Shaping an antibody interface against ribosomal protein uS17c

The target was small ribosomal subunit protein uS17c from Cyanidium caldarium: MSAKEIIGIVITKSLDKTAIVKTQSKSSHERYVKIIKKVKKYTVHDRENISRVGDKVIILQTRPLSKTKRWVIKSIL

The starting binder was an antibody Fv, with heavy and light variable domains: VH: EVQLVESGGGLVQPGGSLRLSCAASGYTFTDYILHWVRQAPGKGLEWVGYNYAGFDYTNYNEKFKGRFTISSDKSKNTAYLQMNSLRAEDTAVYYCSRDTINRGFPYWGQGTLVTVSS VL: DIQMTQSPSSLSASVGDRVTITCRASQAISRLLAWYQQKPGKAPKLLIYSASTLQTGVPSRFSGSGSGTDFTLTISSLQPEDFATYYCQESFSSSYTFGQGTKVEIK

The predicted pose of the binder on its target:
């Protein structure tokens, strides 16, 4: 199974070893939809607490699980 | 101290199979990605793939998909590279290496030589 | 896939020389670039990570610079133990691509 990697911005670090990351992708049709629906948020594991709010990061989808997807910090840009 | 020790290299005929092992110690095996990197004689480094044992996850250089399988055994702190349908061009020293987030690959094993020859 | 091109492929230099090796990525990789030194029969040794950060235990004569697509490794005063092959590596993509290497030989 291939890794899926996406780029986003850390917006919250309220929990230990956990970051909330907002994506930067846009759709060509989003001018007809509220701006907040263009944005996806991910709960991301930051084992080393290396990220900070405002960081641009690459997050890695490790493997689909039966309940939830999992994401980890791969790199800070 | 972090130590990685590869084993299982040797001489194999084309079309054959071989499983390499990378025994890891000195760190929590499930917390880090372990990479396989190879180097043909006189050539440069080539990334093969990785295993993220804590998430039971692998990723591959597209070149090797279908022939190589990366896995691990968490109870033995050991990663594996299963190579099938071997060709002469797979002759190389195979290294395992552990990355660190944003800090490259600071830990390498000594390598194990695979020779594919009739 | 990202292509990583090093220049030059080889060079000859004398002890005390300033040596510069460049690495160009086929697309922007931010600062996610590492440099390695490899001597014959040995595993690669990490020198520089995140384009410019010196790995612990690496002599200060080594330095790295760059961001985006163009990166440089500099050895300010070449020492006898620095004759080796040098590789860059990107960690931006899922392919972890190495450059082809630069062999530094004694003149």
């Amino acid at each position: 199974m291939s890794a899926k990697e996406i780029i986003g911005i850390v917006i919250t670090k309220s929990l230990d070893k956990t970051a909330i990351v907002k994506t930067q992708s846009k759709s060509s049709h989003e001018r007809y939809v509220k701006i907040i629906k263009k944005v996806k948020k991910y709960t991301v594991h930051d084992r080393e607490n290396i990220s900070r709010v405002g960081d641009k990061v690459i997050i890695l989808q490790t493997r689909p699980l039966s309940k939830t997807k999992r994401w980890v910090i791969k790199s800070i840009l | 101290e972090v130590q990685l020790v590869e084993s299982g290299g040797g001489l194999v005929q084309p079309g054959g199979s071989l499983r390499l092992s990378c025994a890891a110690s000195g760190y929590t095996f499930t917390d880090y990605i372990l990479h396989w990197v190879r180097q043909a004689p006189g050539k440069g480094l080539e990334w093969v793939g990785y295993n993220y044992a804590g998430f039971d996850y692998t990723n591959y250089n597209e070149k090797f998909k279908g022939r190589f399988t990366i896995s691990s055994d968490k109870s033995k702190n050991t990663a594996y590279l299963q190579m099938n349908s071997l060709r002469a061009e797979d002759t190389a020293v195979y290294y395992c290496s552990r990355d660190t987030i944003n800090r490259g690959f600071p830990y390498w094993g000594q390598g194990t030589l695979v020779t594919v020859s009739s | 896939d990202i292509q990583m091109t090093q220049s030059p492929s080889s060079l000859s230099a004398s002890v005390g020389d300033r040596v510069t090796i460049t690495c160009r990525a086929s697309q922007a990789i931010s600062r996610l670039l590492a440099w390695y030194q490899q001597k014959p029969g040995k595993a690669p040794k990490l020198l520089i990570y995140s384009a410019s950060t010196l790995q612990t235990g690496v002599p200060s004569r080594f330095s790295g610079s760059g961001s985006g697509t163009d990166f440089t490794l500099t050895i300010s005063s070449l020492q006898p133990e620095d004759f080796a092959t040098y590789y860059c590596q990107e960690s931006f993509s899922s392919s972890y691509t190495f450059g082809q290497g630069t062999k530094v030989e004694i003149k």

Binder residues carry the prefix H: or L:, target residues have none, and numbering is sequential along each chain. Nothing here was measured, as both the structures and the binding outcomes were computed predictions.

The site spanned strands and loops. One loop offered opposite charges side by side, Arg47 and Glu48, with Ile50 close by. Leu60, Thr62, Leu65 and Val72 offered largely nonpolar surface, and the stretch from Lys74 to Leu77 ended the chain. At the start, the heavy chain made the contacts around Arg47 and Thr62, while the light chain lay mainly along that last stretch.

Trial 1. As a variant of the starting design, aspartate in place of L:Ser93 with leucine in place of L:Ser94 was a weaker predicted binder. In CDR-L3, L:Ser93 had made a backbone hydrogen bond to Lys74, and L:Ser94 had grazed Glu5 and Lys74. The variant could not be placed reliably, so a disturbed loop was only a possible explanation. Both serines stayed.

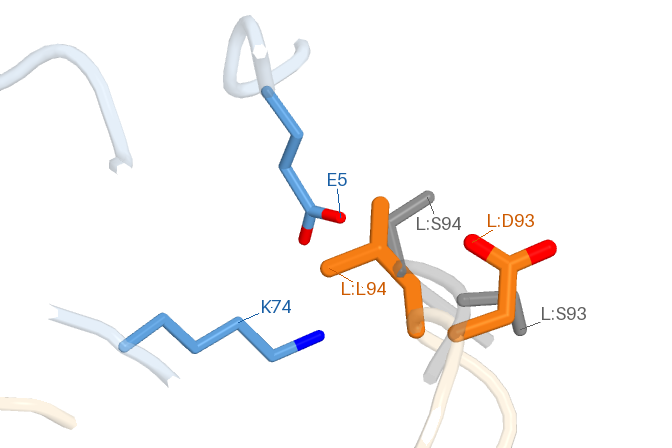
Aspartate in place of L:Ser93 and leucine in place of L:Ser94, with old side chains gray, new ones orange, and the target's Glu5 and Lys74 blue. These views use one predicted model apiece and draw its polar contacts as dashes; some don't hold up in repeat predictions, and the text doesn't count them.

Trial 2. Aspartate in place of H:Tyr52 and tyrosine in place of H:Phe55 made predicted binding stronger. In CDR-H2, H:Tyr52 had hardly reached Val72, whereas the aspartate formed a salt bridge with Arg47. H:Phe55 had rested against Thr62, Arg70 and Val72; the tyrosine lay against Arg47, Thr62, Leu65 and Val72, and hydrogen-bonded to Arg47. Both swaps thus gave the arginine a polar partner, which plausibly explained the gain, and the pair entered the running best.

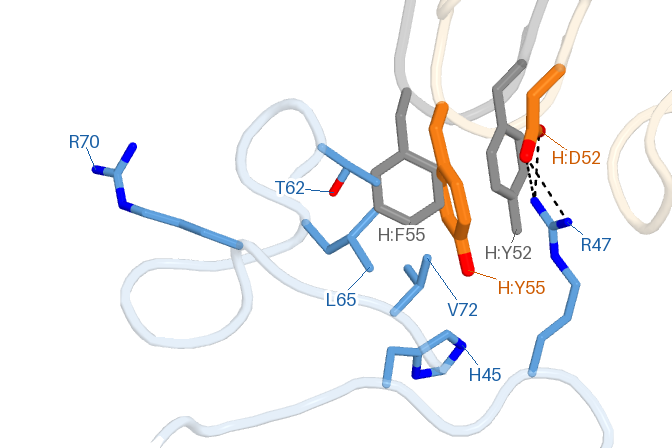
Tyrosine in place of H:Phe55 and aspartate in place of H:Tyr52, with the target's Arg47, Thr62, Leu65 and Val72.

Trial 3. With serine in place of L:Leu32 and tryptophan in place of L:Ser91, modelled recognition of the target was far poorer than in the running best. The leucine had covered Ser75 and Leu77, while L:Ser91 had just brushed Lys74 and Ser75. No trustworthy complex emerged. Lost nonpolar contact or crowding by the large indole could have been responsible, and neither swap was kept.

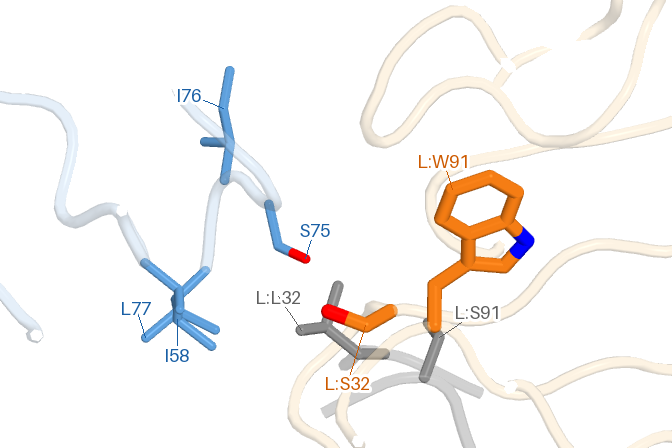
Serine in place of L:Leu32 and tryptophan in place of L:Ser91, with the target's Ile58, Ser75, Ile76 and Leu77.

Trial 4. Tyrosine in place of L:Ser30 and aspartate in place of L:Ser91 seemed to diminish computed affinity greatly. L:Ser30 had sat against Leu77, and L:Ser91 at the fringe of Lys74 and Ser75. An acid near a lysine might look attractive, but a partly buried charge needs a well-placed partner. The variant's position was too uncertain to check this, and the pair was dropped.

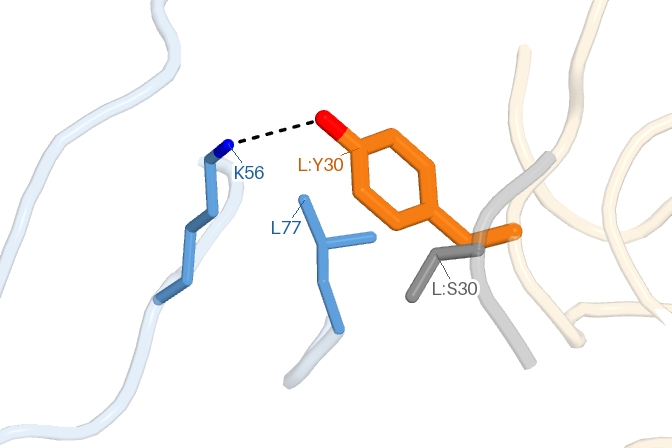
Tyrosine in place of L:Ser30, with the target's Lys56 and Leu77.

Trial 5. Serine in place of H:Thr100 and tyrosine in place of L:Ser30 were predicted to render the binder more potent than the running best. In CDR-H3, the threonine had only skimmed Glu48, but the serine hydrogen-bonded to it. The tyrosine kept the Leu77 contact with a broader side chain. A hydrogen bond from L:Ser94 to Glu5, acquired in trial 2, disappeared. Both swaps were carried forward, and the tyrosine's presence here pointed to the aspartate as the likelier trouble in trial 4.

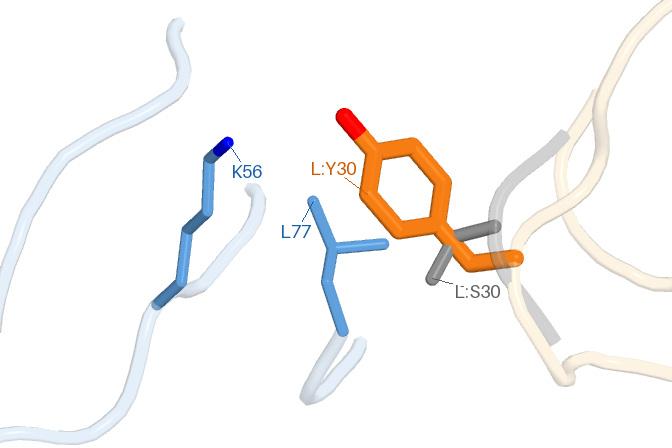
Tyrosine in place of L:Ser30, shown beside Lys56 and Leu77 of the target.

Trial 6. As a variant of the running best, valine in place of H:Tyr55 with leucine in place of H:Asn102 was a much weaker predicted binder. The tyrosine had spread across His45, Arg47, Thr62, Leu65 and Val72, and the asparagine had hydrogen-bonded to the backbone of Ile76. Valine lacks the ring's reach and leucine the amide, so either could have mattered, though there was no dependable structure to inspect. Both were discarded.

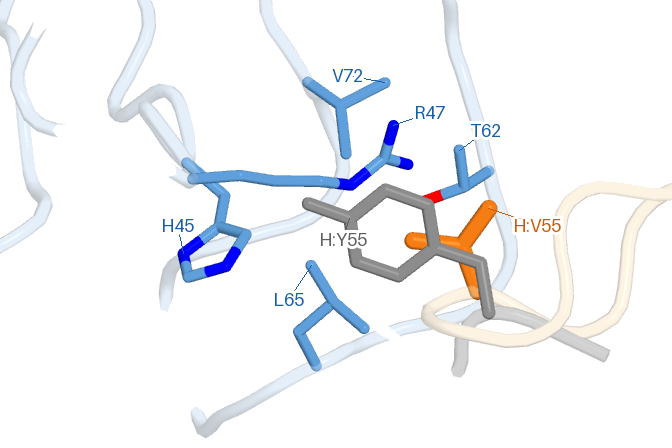
Valine in place of H:Tyr55, with the target's His45, Arg47, Thr62, Leu65 and Val72.

Trial 7. Methionine in place of H:Asp52 and glycine in place of H:Ile101 made modelled binding far weaker. The first removed the charge that paired with Arg47. The second removed a side chain nestled against Glu48 and Ile50, and may have loosened a backbone that hydrogen-bonded to Glu48. The variant found no convincing placement, and the running best stood.

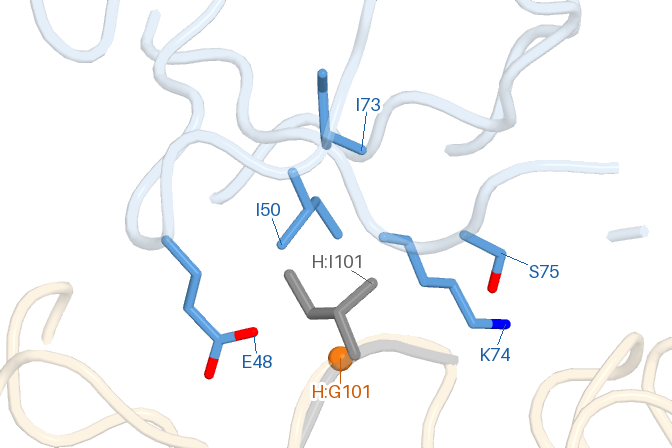
Glycine in place of H:Ile101, with the target's Glu48, Ile50 and Ile73.

Trial 8. With alanine in place of H:Asp31 and isoleucine in place of L:Tyr96, predicted recognition was about equal to that of the running best. H:Asp31 had begun with a salt bridge to Arg47, but by now offered only a backbone hydrogen bond, which alanine preserved. The isoleucine gave up a faint contact with Lys74, and H:Thr30 gained a backbone hydrogen bond to Arg47. Apparently neither old side chain was contributing much. The swaps were not adopted.

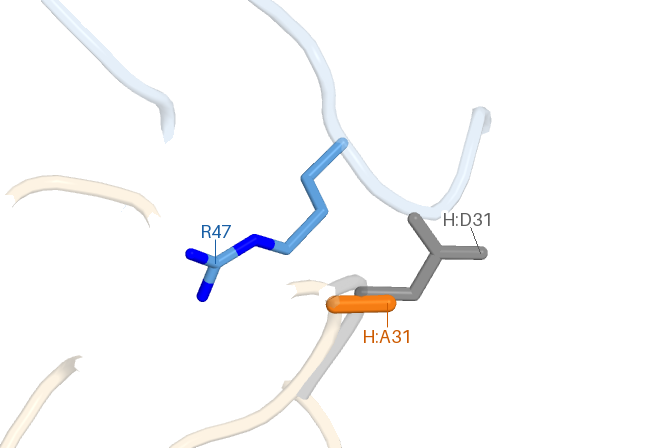
Alanine in place of H:Asp31, with the target's Arg47.

Trial 9. Aspartate in place of H:Ile101, leucine in place of L:Tyr30 and valine in place of L:Phe92 seemed to cut computed affinity sharply. The isoleucine had lain against Glu48 and Ile50, both rings against Leu77, and L:Phe92 against Ile58 as well. Repulsion from Glu48 and thinner cover over Leu77 were reasonable suspects, but the new contacts could not be established. None of these swaps survived.

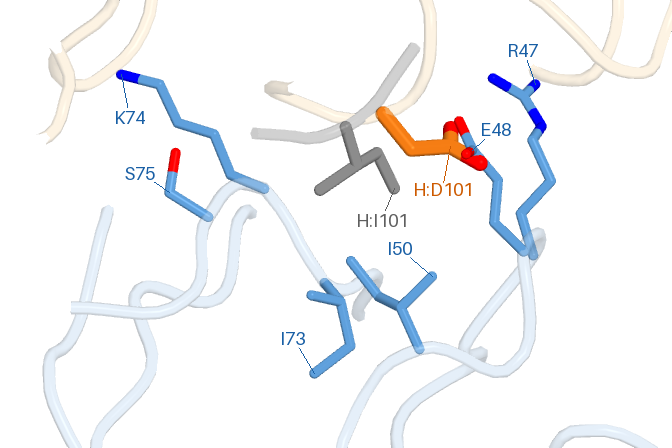
Aspartate in place of H:Ile101, overlaid on the earlier design's pose, with the target's Arg47, Glu48 and Ile50.

Trial 10. Methionine in place of H:Tyr57 and lysine in place of L:Arg31 rendered the binder, by prediction, more potent than the running best. The tyrosine by then only grazed Ala3 and Leu60, whereas the flexible, nonpolar methionine settled onto Leu60 and Thr62. The lysine stayed as marginal to Ile76 and Leu77 as the arginine had been, and H:Thr30 gained a backbone hydrogen bond to Arg47. The contacts suggested better packing, without separating the two swaps. Both were kept.

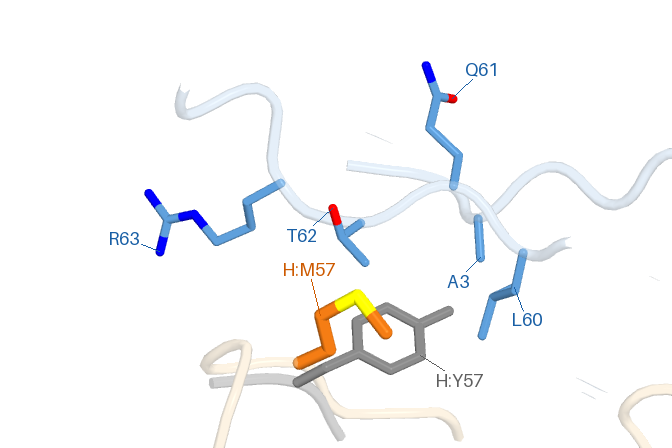
Methionine in place of H:Tyr57, with the target's Ala3, Leu60 and Thr62.

Trial 11. As a variant of the running best, phenylalanine in place of H:Ile101 with isoleucine in place of L:Leu32 was a far weaker predicted binder. The ring met Arg47 and Glu48, but lost Ile50 and the backbone hydrogen bond to Glu48. The new isoleucine held Leu77 but not Ser75. Hydrogen bonds from H:Ser100 to Glu48 and H:Thr30 to Arg47 also went, and a new salt bridge from H:Asp56 to Arg63 did not compensate. Since both swaps were nonpolar, shape probably mattered. They were set aside.

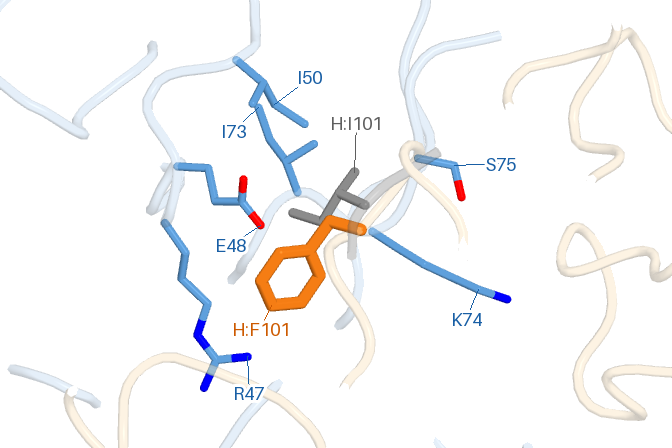
Phenylalanine in place of H:Ile101, with the target's Arg47, Glu48 and Ile50.

Trial 12. Histidine in place of H:Tyr32, alanine in place of H:Ile33 and asparagine in place of L:Thr53 made modelled binding stronger. Their own contacts did not explain it. The histidine touched Glu48 less than the tyrosine had, the alanine brushed Arg47 as the isoleucine had, and the light-chain position made no lasting contact either way. The benefit may have been indirect: H:Gly54 gained a backbone hydrogen bond to Arg63, while H:Tyr55 leaned against His45 and moved its hydrogen bond from that residue to Arg47. All three joined the running best.

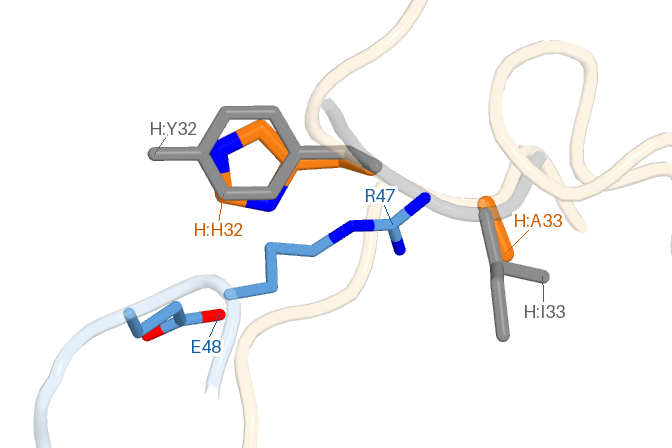
Histidine in place of H:Tyr32 and alanine in place of H:Ile33, with the target's Arg47 and Glu48.

Trial 13. With proline in place of H:Tyr55 and arginine in place of L:Lys31, computed recognition was poorer than in the running best. Of the tyrosine's broad footprint, proline retained only Thr62, and the hydrogen bond to Arg47 vanished. The arginine made no persistent contact where the lysine had skimmed Ile76 and Leu77. H:Ile101 reached Arg47, but the binder's H:Lys74 came near the like-charged Arg63. The shrunken footprint offered a likely explanation, and the pair was dropped.

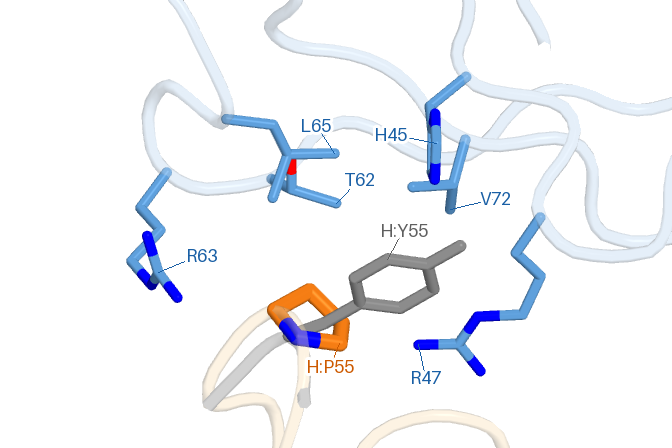
Proline in place of H:Tyr55, with the target's His45, Arg47, Thr62 and Arg63.

Trial 14. Lysine in place of H:Tyr55 and tryptophan in place of H:Ser100 seemed to diminish predicted affinity. The lysine still lay along Arg47 and Val72, but brought a positive charge close to the arginine. The tryptophan lost the serine's hydrogen bond to Glu48 and found no stable substitute. Backbone hydrogen bonds from H:Gly54 to Arg63 and H:Ile101 to Glu48 also disappeared, although L:Phe92 picked up Met1. Repulsion and bulk may both have hurt, and neither swap was retained.

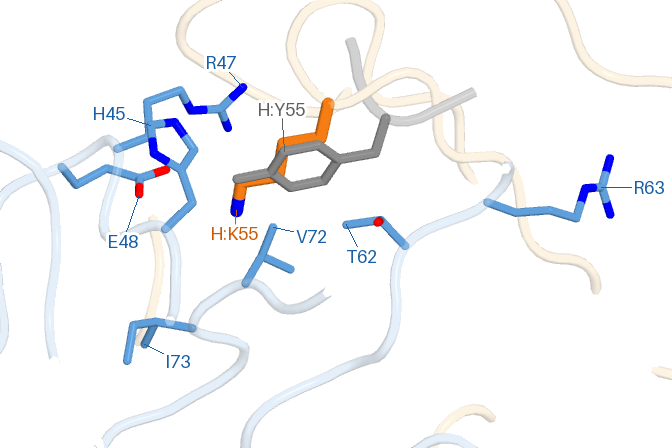
Lysine in place of H:Tyr55, with the target's Arg47, Glu48, Thr62 and Val72.

Trial 15. Phenylalanine in place of H:Tyr50 and glutamate in place of H:Tyr55 were predicted to render the binder far less potent than the running best. H:Tyr50 had scarcely met Leu60, while H:Tyr55 had spanned the patch between Arg47 and Leu65. Glutamate could in principle pair with Arg47, but was probably a poor match for Leu65 and Val72. No reliable arrangement emerged to show this, and the running best was unchanged.

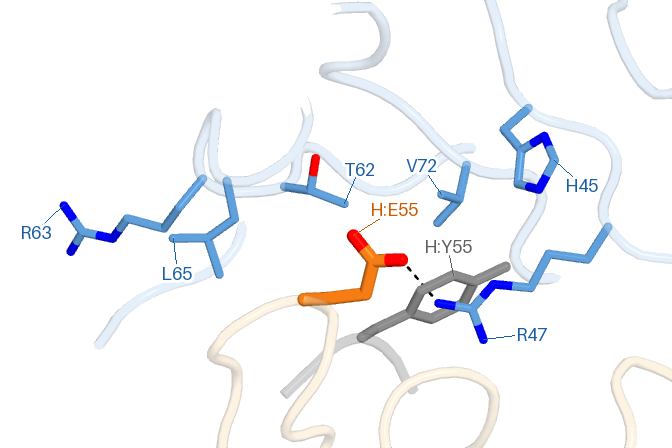
Glutamate in place of H:Tyr55, with the target's His45, Arg47, Leu65 and Val72.

Trial 16. As a variant of the running best, arginine in place of H:Asp52 with phenylalanine in place of H:Tyr55 was a much weaker modelled binder. The arginine rested on Leu60, and that position's salt bridge to Arg47 was gone. Phenylalanine kept Thr62, Leu65 and Val72, but released His45 and Arg47. H:Thr30, H:Gly54 and H:Ser100 lost their hydrogen bonds too. A salt bridge from H:Asp31 to Arg47 and a hydrogen bond from L:Tyr30 to Lys56 appeared, yet seemingly could not replace the grip of CDR-H2. The swaps were rejected.

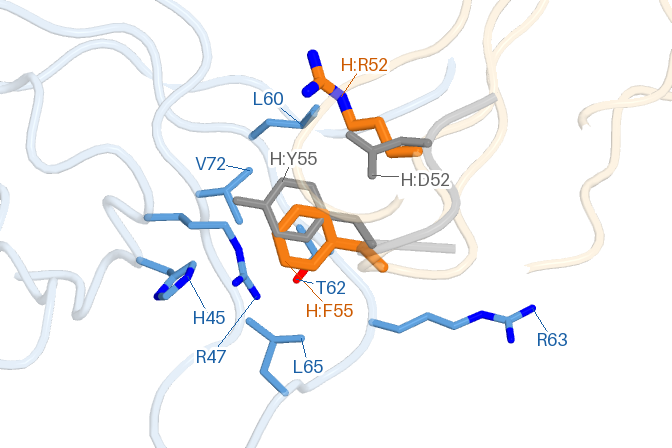
Phenylalanine in place of H:Tyr55 and arginine in place of H:Asp52, with the target's His45, Arg47, Leu60 and Val72.

Trial 17. Aspartate in place of H:Tyr55 and asparagine in place of H:Ser100 made predicted binding far weaker. A short acid probably could not cover the tyrosine's patch, and asparagine may have fitted less well where serine had bonded to Glu48. The modelled complex was too uncertain to confirm either idea, and neither swap was carried forward.

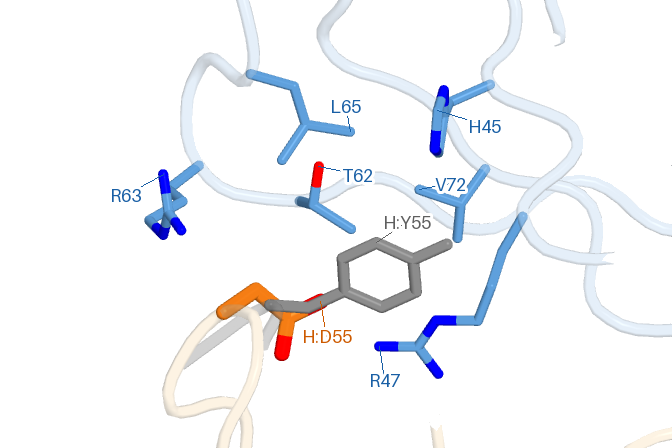
Aspartate in place of H:Tyr55, overlaid on the earlier design's pose, with the target's His45, Arg47, Leu65 and Val72.

The overall best was the design from trial 12, which also carried the swaps from trials 2, 5 and 10. It was predicted to bind far better than the start, with moderate confidence in its modelled interface.

Its sequence was: VH: EVQLVESGGGLVQPGGSLRLSCAASGYTFTDHALHWVRQAPGKGLEWVGYNDAGYDMTNYNEKFKGRFTISSDKSKNTAYLQMNSLRAEDTAVYYCSRDSINRGFPYWGQGTLVTVSS VL: DIQMTQSPSSLSASVGDRVTITCRASQAIYKLLAWYQQKPGKAPKLLIYSASNLQTGVPSRFSGSGSGTDFTLTISSLQPEDFATYYCQESFSSSYTFGQGTKVEIK

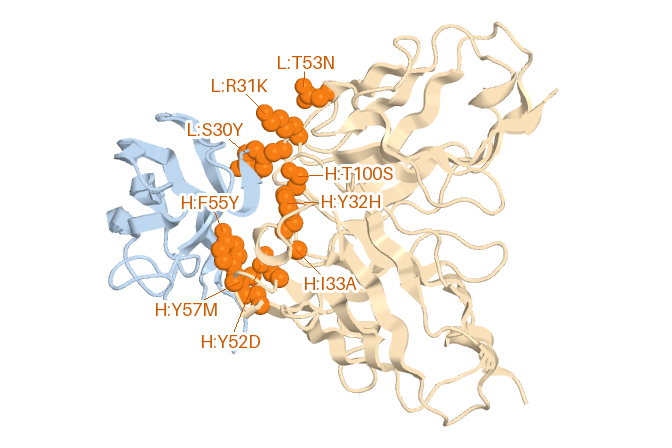
The whole final complex, with the target pale blue, the binder pale orange, and side chains that differ from the start as orange spheres.

What, then, did this target want? The predictions favored surrounding Arg47 with an acid at H:52, a tyrosine at H:55, and backbone hydrogen bonds from H:30 and H:31. The tyrosine appeared to suit its mixed patch by offering a hydroxyl to Arg47 and a ring to His45, Thr62, Leu65 and Val72. Nearby, the favored design put a flexible nonpolar side chain at H:57 against Leu60. Around Glu48 and Ile50, it used a small hydroxyl at H:100 and a branched aliphatic side chain at H:101. At the target's end, the amide of H:Asn102 held the backbone of Ile76, while L:Tyr30, L:Leu32 and L:Phe92 gathered around Leu77 and the CDR-L3 backbone bonded to Lys74.

The predictions disfavored variants that replaced the acid at H:52 or the tyrosine at H:55, enlarged H:Ser100, reshaped H:Ile101 or L:Leu32, or put bulk or charge at L:91. Because swaps always came in groups, these preferences remained inferences. Taken together, they favored well-placed polar partners for Arg47 and Glu48, supported by nonpolar side chains that fitted the surrounding surface closely.